Substitution trials on a minibinder against a Hyphomicrobiales peptidase dimerization domain-containing protein

The binder covered an exposed β-strand edge of the target and the largely nonpolar groove beside it, between the sheet and a helix. The target was a peptidase dimerization domain-containing protein from Hyphomicrobiales, possibly a single domain of it, and the binder was 90 residues long.

Target sequence: RAHKGKAAARLTVRGRSGHSSRPDQGLNAIHAITDVLACARAEAEQLASGPFEHVFEPPYSSLQVGTLKGGQAVNIIPDSCEAEFEAVACTHLTLPT

Starting binder: QNNYFSYNLEELKGGSSRRLTPTQTGIPSKESEKEAEKLIKEVEKEYEKNNPDPEKAAAARKTEIIFLKLFLKIMKKIKEPYHITMIITN

Predicted complex (target, then binder):
Amino acid sequence: RAHKGKAAARLTVRGRSGHSSRPDQGLNAIHAITDVLACARAEAEQLASGPFEHVFEPPYSSLQVGTLKGGQAVNIIPDSCEAEFEAVACTHLTLPT
Amino acid sequence: QNNYFSYNLEELKGGSSRRLTPTQTGIPSKESEKEAEKLIKEVEKEYEKNNPDPEKAAAARKTEIIFLKLFLKIMKKIKEPYHITMIITN
């Protein structure tokens, strides 16, 4: 029988705060999220290309970023950012057992 | 510097969550990929041991592998010295 599994994940990025006018003094945790999102989209696109289990709709595994949060003030380089994800995976049927 | 990682996979209290943290040991990125593959195999073994329904274990394993692969992509792409952790919950 085919099964689907579901998991969530929370990714936390820690950087270093500083005044926004001094980028040399900080490490912007929100800027790192651009790379995190690019990687998540690439993984989701790979999953959408197969393998397929046509008993499900959609017939492929999925990965979505559900939430983002970070930053405390516009003039402060953020030292943390979080993303939450959900993955839903479909397995192949193990027939005929 | 951040091109050299190994990964710690910790089972959190309650057994339903896992935490991925990189270790900065100076291991080359090829060695870090081998360590990630080892962690994936350890997850597969643990699910088989703790879940006798092989189809359910395979589904749970597949979702964790998706997140392990995602985490590895992120650690390979980000070159700056951020500290990045991921908690995976089934």
């Amino acid at each position: 029988r085919a099964h689907k599994g579901k998991a969530a994940a929370r990714l936390t990025v820690r950087g270093r705060s500083g005044h926004s006018s001094r980028p040399d003094q900080g490490l912007n945790a929100i800027h790192a999220i651009t790379d995190v999102l690019a990687c998540a989209r690439a993984e989701a696109e790979q999953l959408a290309s197969g393998p397929f289990e046509h008993v499900f709709e959609p017939p492929y595994s999925s990965l979505q970023v559900g939430t983002l949060k970070g930053g405390q003030a516009v003039n402060i380089i953020p030292d943390s950012c979080e993303a939450e994800f959900e993955a839903v995976a479909c397995t192949h049927l193990t027939l005929p057992t | 510097q951040n091109n050299y990682f190994s990964y710690n996979l910790e089972e959190l209290k309650g057994g339903s969550s896992r935490r991925l943290t990189p270790t900065q040991t100076g291991i080359p990125s090829k060695e870090s990929e081998k360590e990630a593959e080892k962690l994936i195999k350890e997850v597969e073994k643990e699910y088989e041991k703790n879940n006798p329904d092989p189809e359910k274990a395979a589904a749970a394993r597949k979702t964790e592998i998706i997140f392990l692969k995602l985490f590895l992509k992120i650690m390979k792409k980000i070159k700056e010295p951020y500290h990045i952790t991921m908690i995976i919950t089934n």

The binder's second helix lay along the groove, placing Phe67 on the target's sheet and Leu70 and Ile74 against its helix. The binder's third strand paired with the target's edge from Ala8 to Arg14. All structures and changes in binding came from prediction, and none from measurement. Each trial made substitutions in the reference, the best binder so far, and was compared with it.

Trial 1. Glu55→Arg with Met86→Ala was predicted to be neutral, and the starting design remained the reference. In the second helix, Glu55 had hydrogen-bonded to target Thr94, which arginine only grazed. In the third strand, the shorter alanine kept methionine's contact with target Leu11 but lost Ala9. Binder Phe71 also settled against Leu11, perhaps compensating.

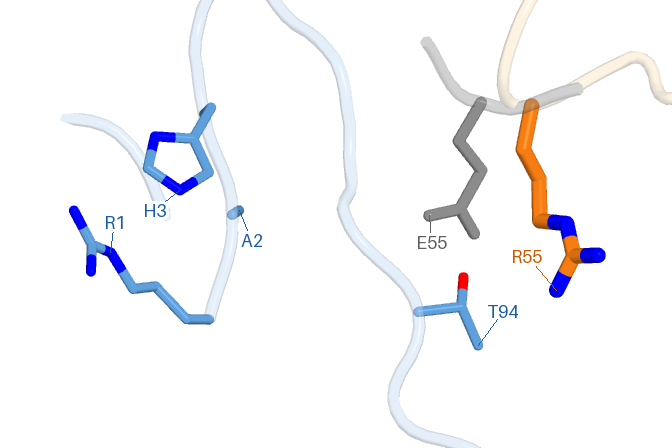
Glu55→Arg near target Arg1, His3 and Thr94, with the old side chain gray, the new one orange and target residues blue. Throughout, dashed lines are the polar contacts of just the one model drawn; the text goes by what most predictions agree on, which may be fewer bonds.

Trial 2. Ala59→Ser and Ile74→Val, both in the second helix, left predicted binding about the same and were not kept. Serine exchanged alanine's packing against target His3 and Lys4 for a hydrogen bond to His3. Valine still reached target Val36 and Cys39, suggesting that a slightly smaller hydrophobe sufficed there.

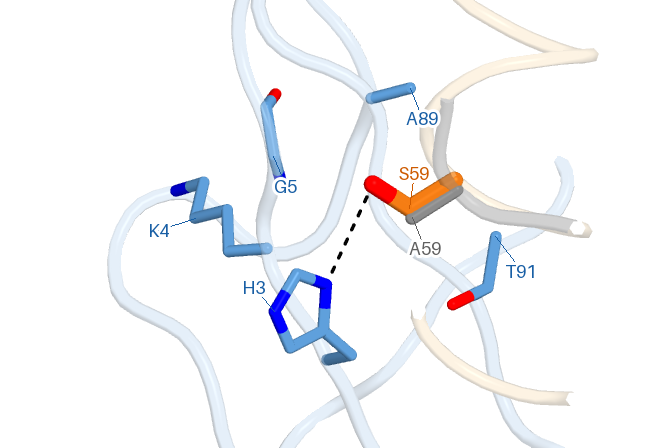
Ala59→Ser near target His3, Lys4 and Gly5.

Trial 3. Phe67→Leu with Phe71→Leu was expected to bind about as well as the reference, which stood. The Phe67 ring had spanned target Ala7 to Ala9, Leu63 and Phe85 to Ala87, whereas leucine retained only Ala7, Ala9 and Ala87. Covering this alanine floor was apparently enough. Binder position 71 lost only a marginal contact with target Leu11.

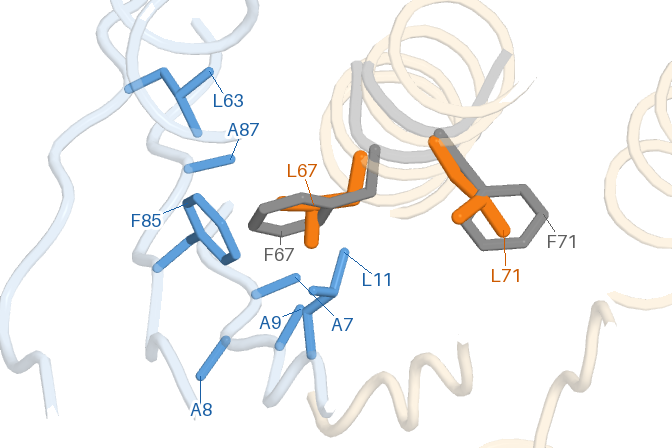
Phe67→Leu and Phe71→Leu near target Ala7, Ala9, Leu11 and Ala87.

Trial 4. His83→Glu and Thr85→Ser were predicted to be neutral and were set aside. These third-strand positions kept their backbone hydrogen bonds to target Arg14 and Thr12, respectively. Strand pairing uses main-chain atoms, which probably explains why even a new negative charge made little difference.

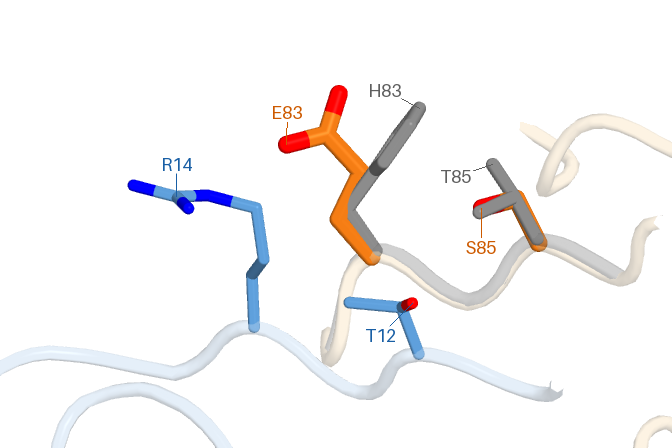
His83→Glu and Thr85→Ser beside target Thr12 and Arg14.

Trial 5. Thr85→Tyr with Ile87→Gln changed neither predicted binding appreciably nor the reference. Backbone pairing with target Thr12 and Arg10 persisted, and the tyrosine also leaned on Thr12. Elsewhere, binder Lys73 lost its hydrogen bond to target Gln46. Again the pairing seemed indifferent to the side chains.

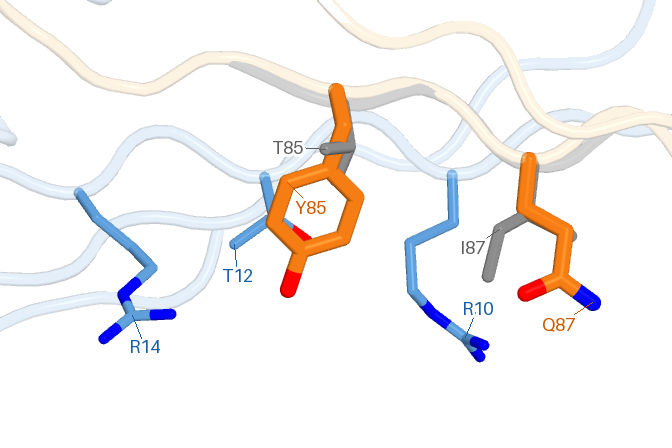
Thr85→Tyr and Ile87→Gln beside target Arg10, Thr12 and Arg14.

Trial 6. Phe67→Trp and Ile88→Leu were neutral in the prediction and were not carried forward. Tryptophan covered the same target residues as phenylalanine, so the site apparently had room for a larger ring without rewarding it. Binder position 88 stayed at the margin, while its neighbor Thr89 gained hydrogen bonds to the backbone of target Ala8 and Ala9.

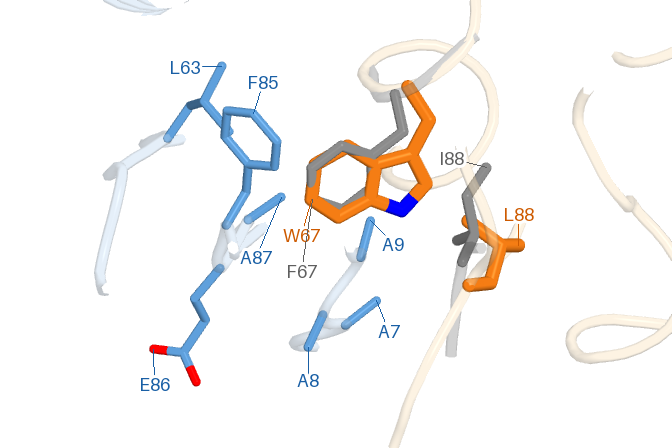
Phe67→Trp and Ile88→Leu near target Ala7, Ala8, Ala9 and Phe85.

Trial 7. Thr63→Tyr with Leu70→Pro made predicted binding far weaker, and the pair was discarded. Tyrosine covered much the same patch as threonine and added hydrogen bonds to the backbone of target Gly5 and Lys6. Proline lost leucine's contact with target Phe85, and binder Lys73 lost its links to target Glu43 and Gln46. Proline cannot donate a helical hydrogen bond and was the likelier cause, although the bulky tyrosine could not be excluded.

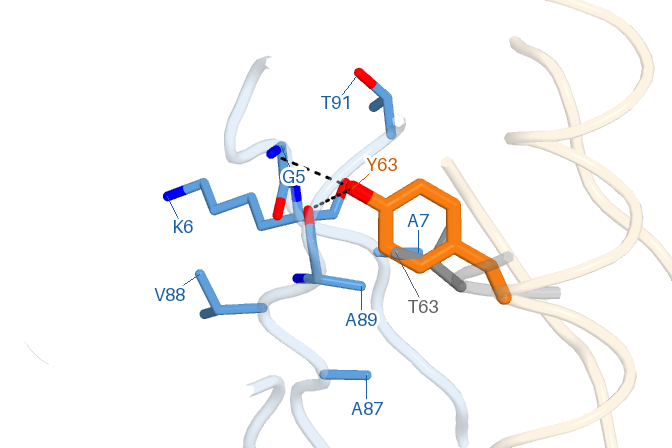
Thr63→Tyr near target Gly5, Lys6, Ala7 and Ala89.

Trial 8. Lys77→Glu and Asn90→Ser were predicted to be neutral, leaving the reference in place. At the end of the second helix, glutamate kept lysine's contact with target Cys39 but lost Asp35, as might be expected between like charges. The C-terminal serine rested on target Ala7, which asparagine had only brushed.

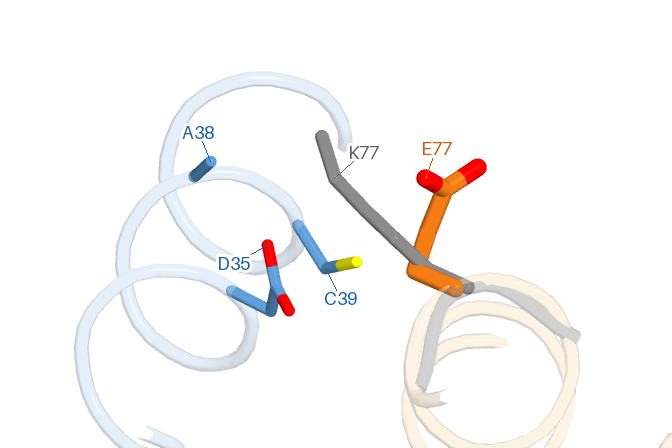
Lys77→Glu near target Asp35, Ala38 and Cys39.

Trial 9. Leu70→Ala with Lys73→Pro was predicted to be deleterious and was dropped. Alanine hardly reached the groove that leucine had filled between target Cys39, Ala40 and Phe85. Proline gave up the salt bridge to target Glu43 and the hydrogen bond to Gln46, and binder Lys77 and Ile78 came away from target Asp35. Lost packing, lost charge pairing and a disturbed helix could each have contributed.

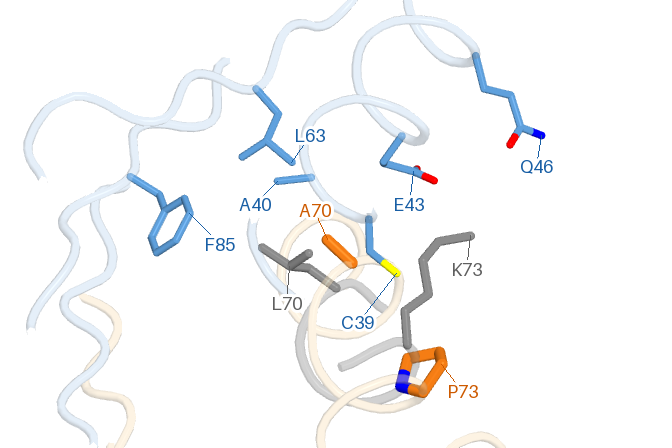
Leu70→Ala and Lys73→Pro near target Cys39, Glu43, Gln46 and Phe85.

Trial 10. Phe67→Leu, now with His83→Lys, gave essentially unchanged predicted binding and was not retained. Leucine again covered target Ala7, Ala9 and Ala87, and lysine preserved the backbone bond to target Arg14. Position 83 had now accepted either charge, which suggested that its side chain mattered little.

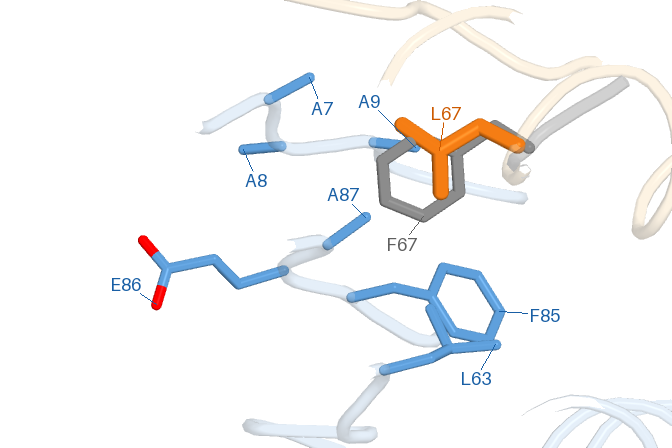
Phe67→Leu near target Ala7, Ala9, Leu63 and Ala87.

Trial 11. Ser6→Thr and Asn90→Gln were predicted to be neutral, so the reference held. Position 6, in the binder's first strand, made no lasting contact with either side chain. Glutamine, like asparagine, only skimmed target Lys6 and Ala7, consistent with a conservative change at the periphery.

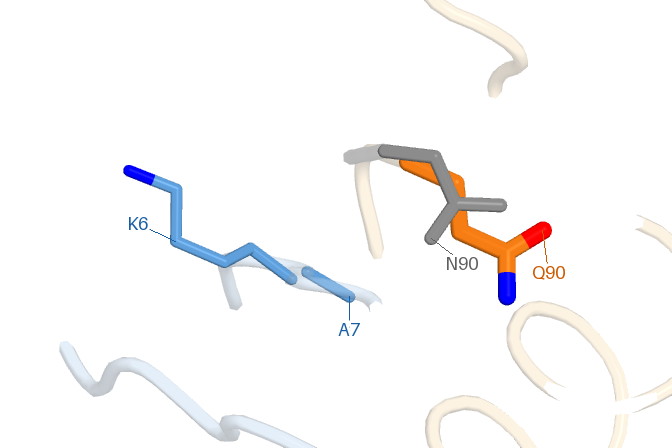
Asn90→Gln near target Lys6 and Ala7.

Trial 12. Leu9→Tyr with Glu11→Lys made predicted binding stronger, and this design became the reference. Neither first-strand position engaged the target before or after. Elsewhere, binder Glu55 and Ala58 gained contacts with target Leu93 and Thr91, while binder Ile66 lost target Ala87 and binder Lys73 lost target Cys39 and Gln46. These mixed shifts did not explain the gain, and an effect on the binder's own fold was possible.

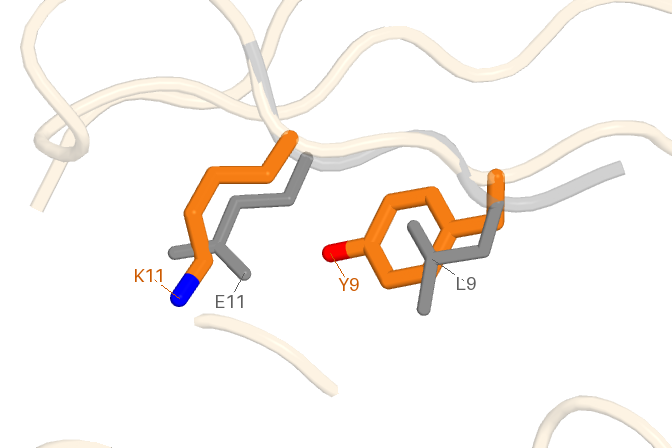
Leu9→Tyr and Glu11→Lys, with no target residue near enough to draw.

Trial 13. Lys62→Gln and Met86→Asp were expected to give a weaker binder than the new reference and were rejected. Lys62, in the second helix, had lain against target Ala89 and hydrogen-bonded to the Cys90 backbone; glutamine met Thr91 instead. Aspartate lost methionine's packing with target Ala9 and Leu11. Since alanine had been tolerated at position 86, a charge beside this nonpolar patch was a plausible cost, as was the missing hydrogen bond.

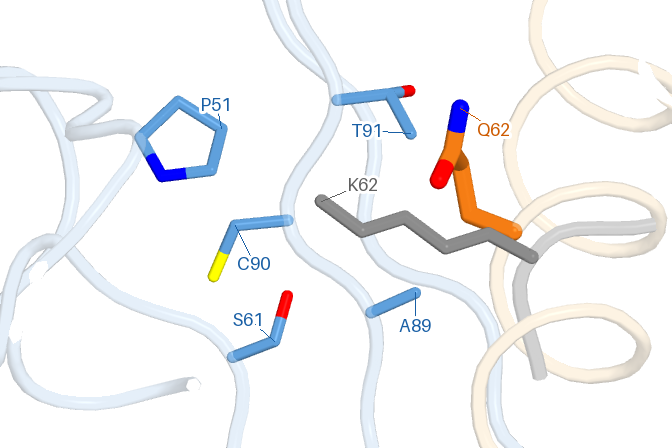
Lys62→Gln near target Ala89, Cys90 and Thr91.

Trial 14. With Glu55→Thr and Phe67→Ile, predicted binding was weaker, and the reference stood. In that reference Glu55 formed a salt bridge with target Arg1, which threonine could not replace. Isoleucine kept target Ala7, Ala9, Phe85 and Ala87 but lost Ala8, Leu63 and Glu86. Leucine had covered less without penalty, so the lost salt bridge or the poorer fit of a β-branched residue in a helix seemed likelier than reduced coverage.

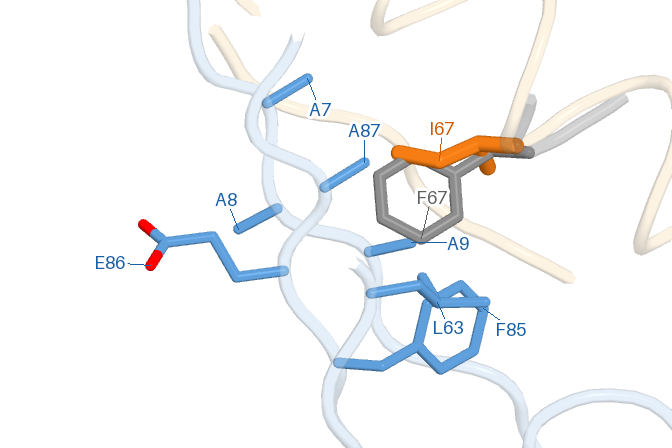
Phe67→Ile near target Ala7, Ala9, Phe85 and Ala87.

Trial 15. Tyr4→Pro with Glu35→Ala was predicted to be beneficial, and both joined the reference. Binder position 4, in a loop, and position 35, in the first helix, had no persistent target contact in either design. Binder Ile66 regained target Ala87 and binder Lys73 settled against target Cys39 and Glu43, while contacts with target His3, Gly5 and Ala29 were lost. Proline restricts a loop and alanine favors a helix, so a steadier fold was conceivable, but the contacts gave no clear explanation.

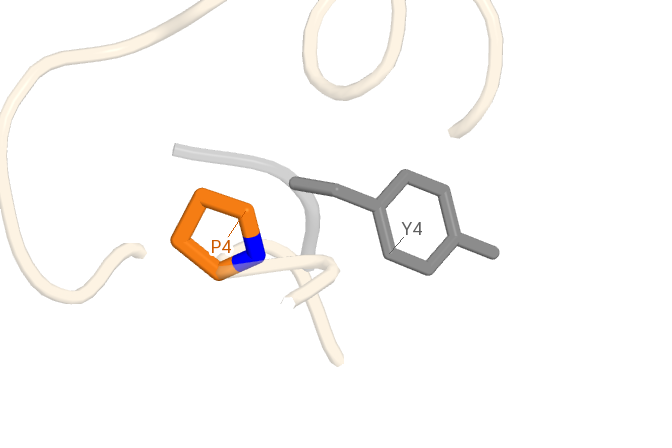
Tyr4→Pro, with the old binder laid onto the new pose and no target residue near enough to draw.

Trial 16. Leu70→Trp and Ile84→Asn were predicted to be strongly deleterious and were not kept. Tryptophan left leucine's site at target Cys39, Ala40 and Phe85 for Leu47, Ser61, Ala87 and Ala89, with a hydrogen bond to Glu43. The pose shifted, and binder Lys62 lost its bond to target Cys90, suggesting that the ring was too large for the groove. Asparagine still touched target Leu11 and Val13, but a polar amide against these hydrophobes may have added to the cost.

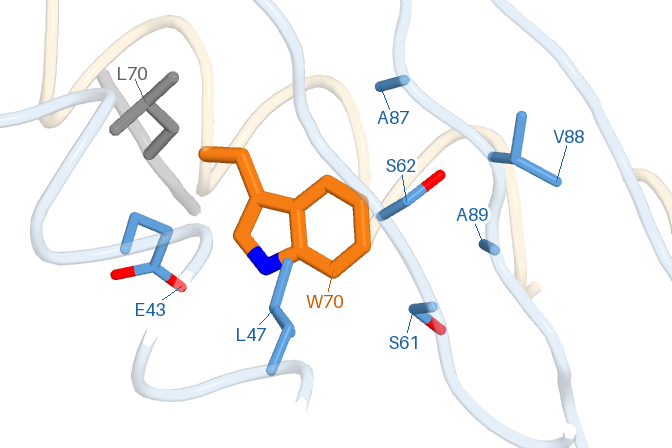
Leu70→Trp near target Glu43, Leu47, Ser61 and Ala87, with the old binder laid onto the new pose.

Trial 17. Lys56→Leu with Met86→Ile was expected to give a far weaker binder, and the reference was unchanged. Position 56, in the second helix, lost only a glancing contact with target His3. Isoleucine kept target Leu11 and lost Ala9, but so had alanine in trial 1 without penalty. Binder Lys73 also lost packing with target Cys39 and Glu43 and its bond to Gln46. The branched side chain may have fitted poorly, though the contacts did not account for so large a drop.

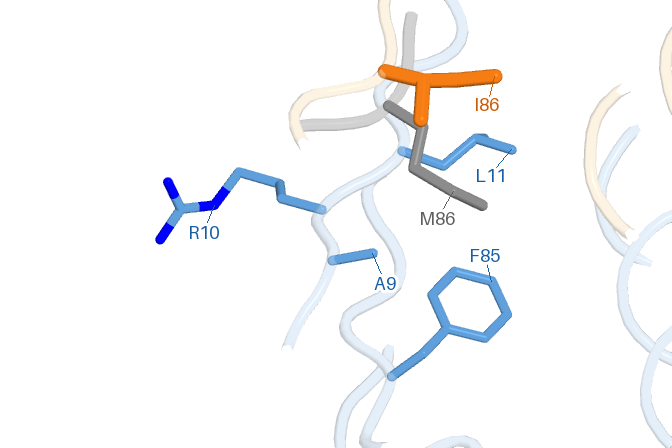
Met86→Ile near target Ala9, Arg10, Leu11 and Phe85.

The best design came from trial 15 and carried Tyr4→Pro, Leu9→Tyr, Glu11→Lys and Glu35→Ala. Its predicted binding was far stronger than that of the starting design, and its interface was modelled with confidence.

Final binder: QNNPFSYNYEKLKGGSSRRLTPTQTGIPSKESEKAAEKLIKEVEKEYEKNNPDPEKAAAARKTEIIFLKLFLKIMKKIKEPYHITMIITN

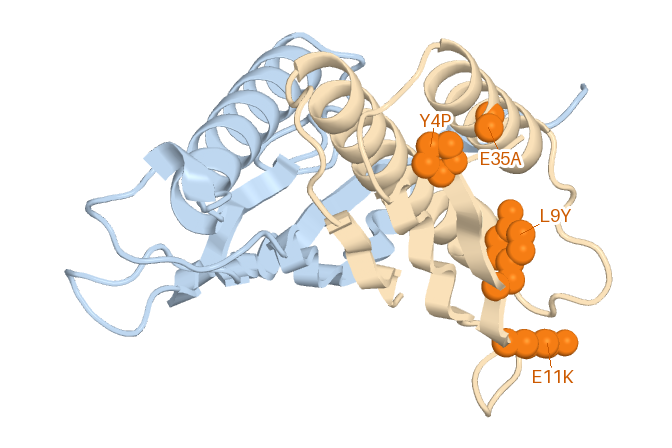
The final complex, with the target pale blue, the binder pale orange and side chains that differ from the start as orange spheres.

The predictions favor an unbroken helix that sets hydrophobic side chains into the target's groove. Binder position 67 accepted Phe, Leu or Trp over the alanine floor, and position 74 accepted Ile or Val. Position 70 is best left as leucine, since pairs containing Pro, Ala or Trp there all weakened predicted binding. Around this core, the best design kept Lys62 bonded to the backbone of target Cys90 and Lys73 paired with target Glu43. Binder Tyr82, which was never varied, lay against target Val13, Leu27 and Ala32.

They also favor a strand paired with the target's edge through binder positions 83, 85, 87 and 89. Side chains could vary at the first three, while nonpolar Ile84 and Met86 covered target Ala9, Leu11 and Val13. The changes to avoid are proline in the binding helix, polar residues at 84 or 86, and possibly isoleucine at 67 or 86, although each was tested only alongside another substitution. Both predicted gains came from positions outside the interface, so the results favor preserving this binding surface while exploring the scaffold behind it.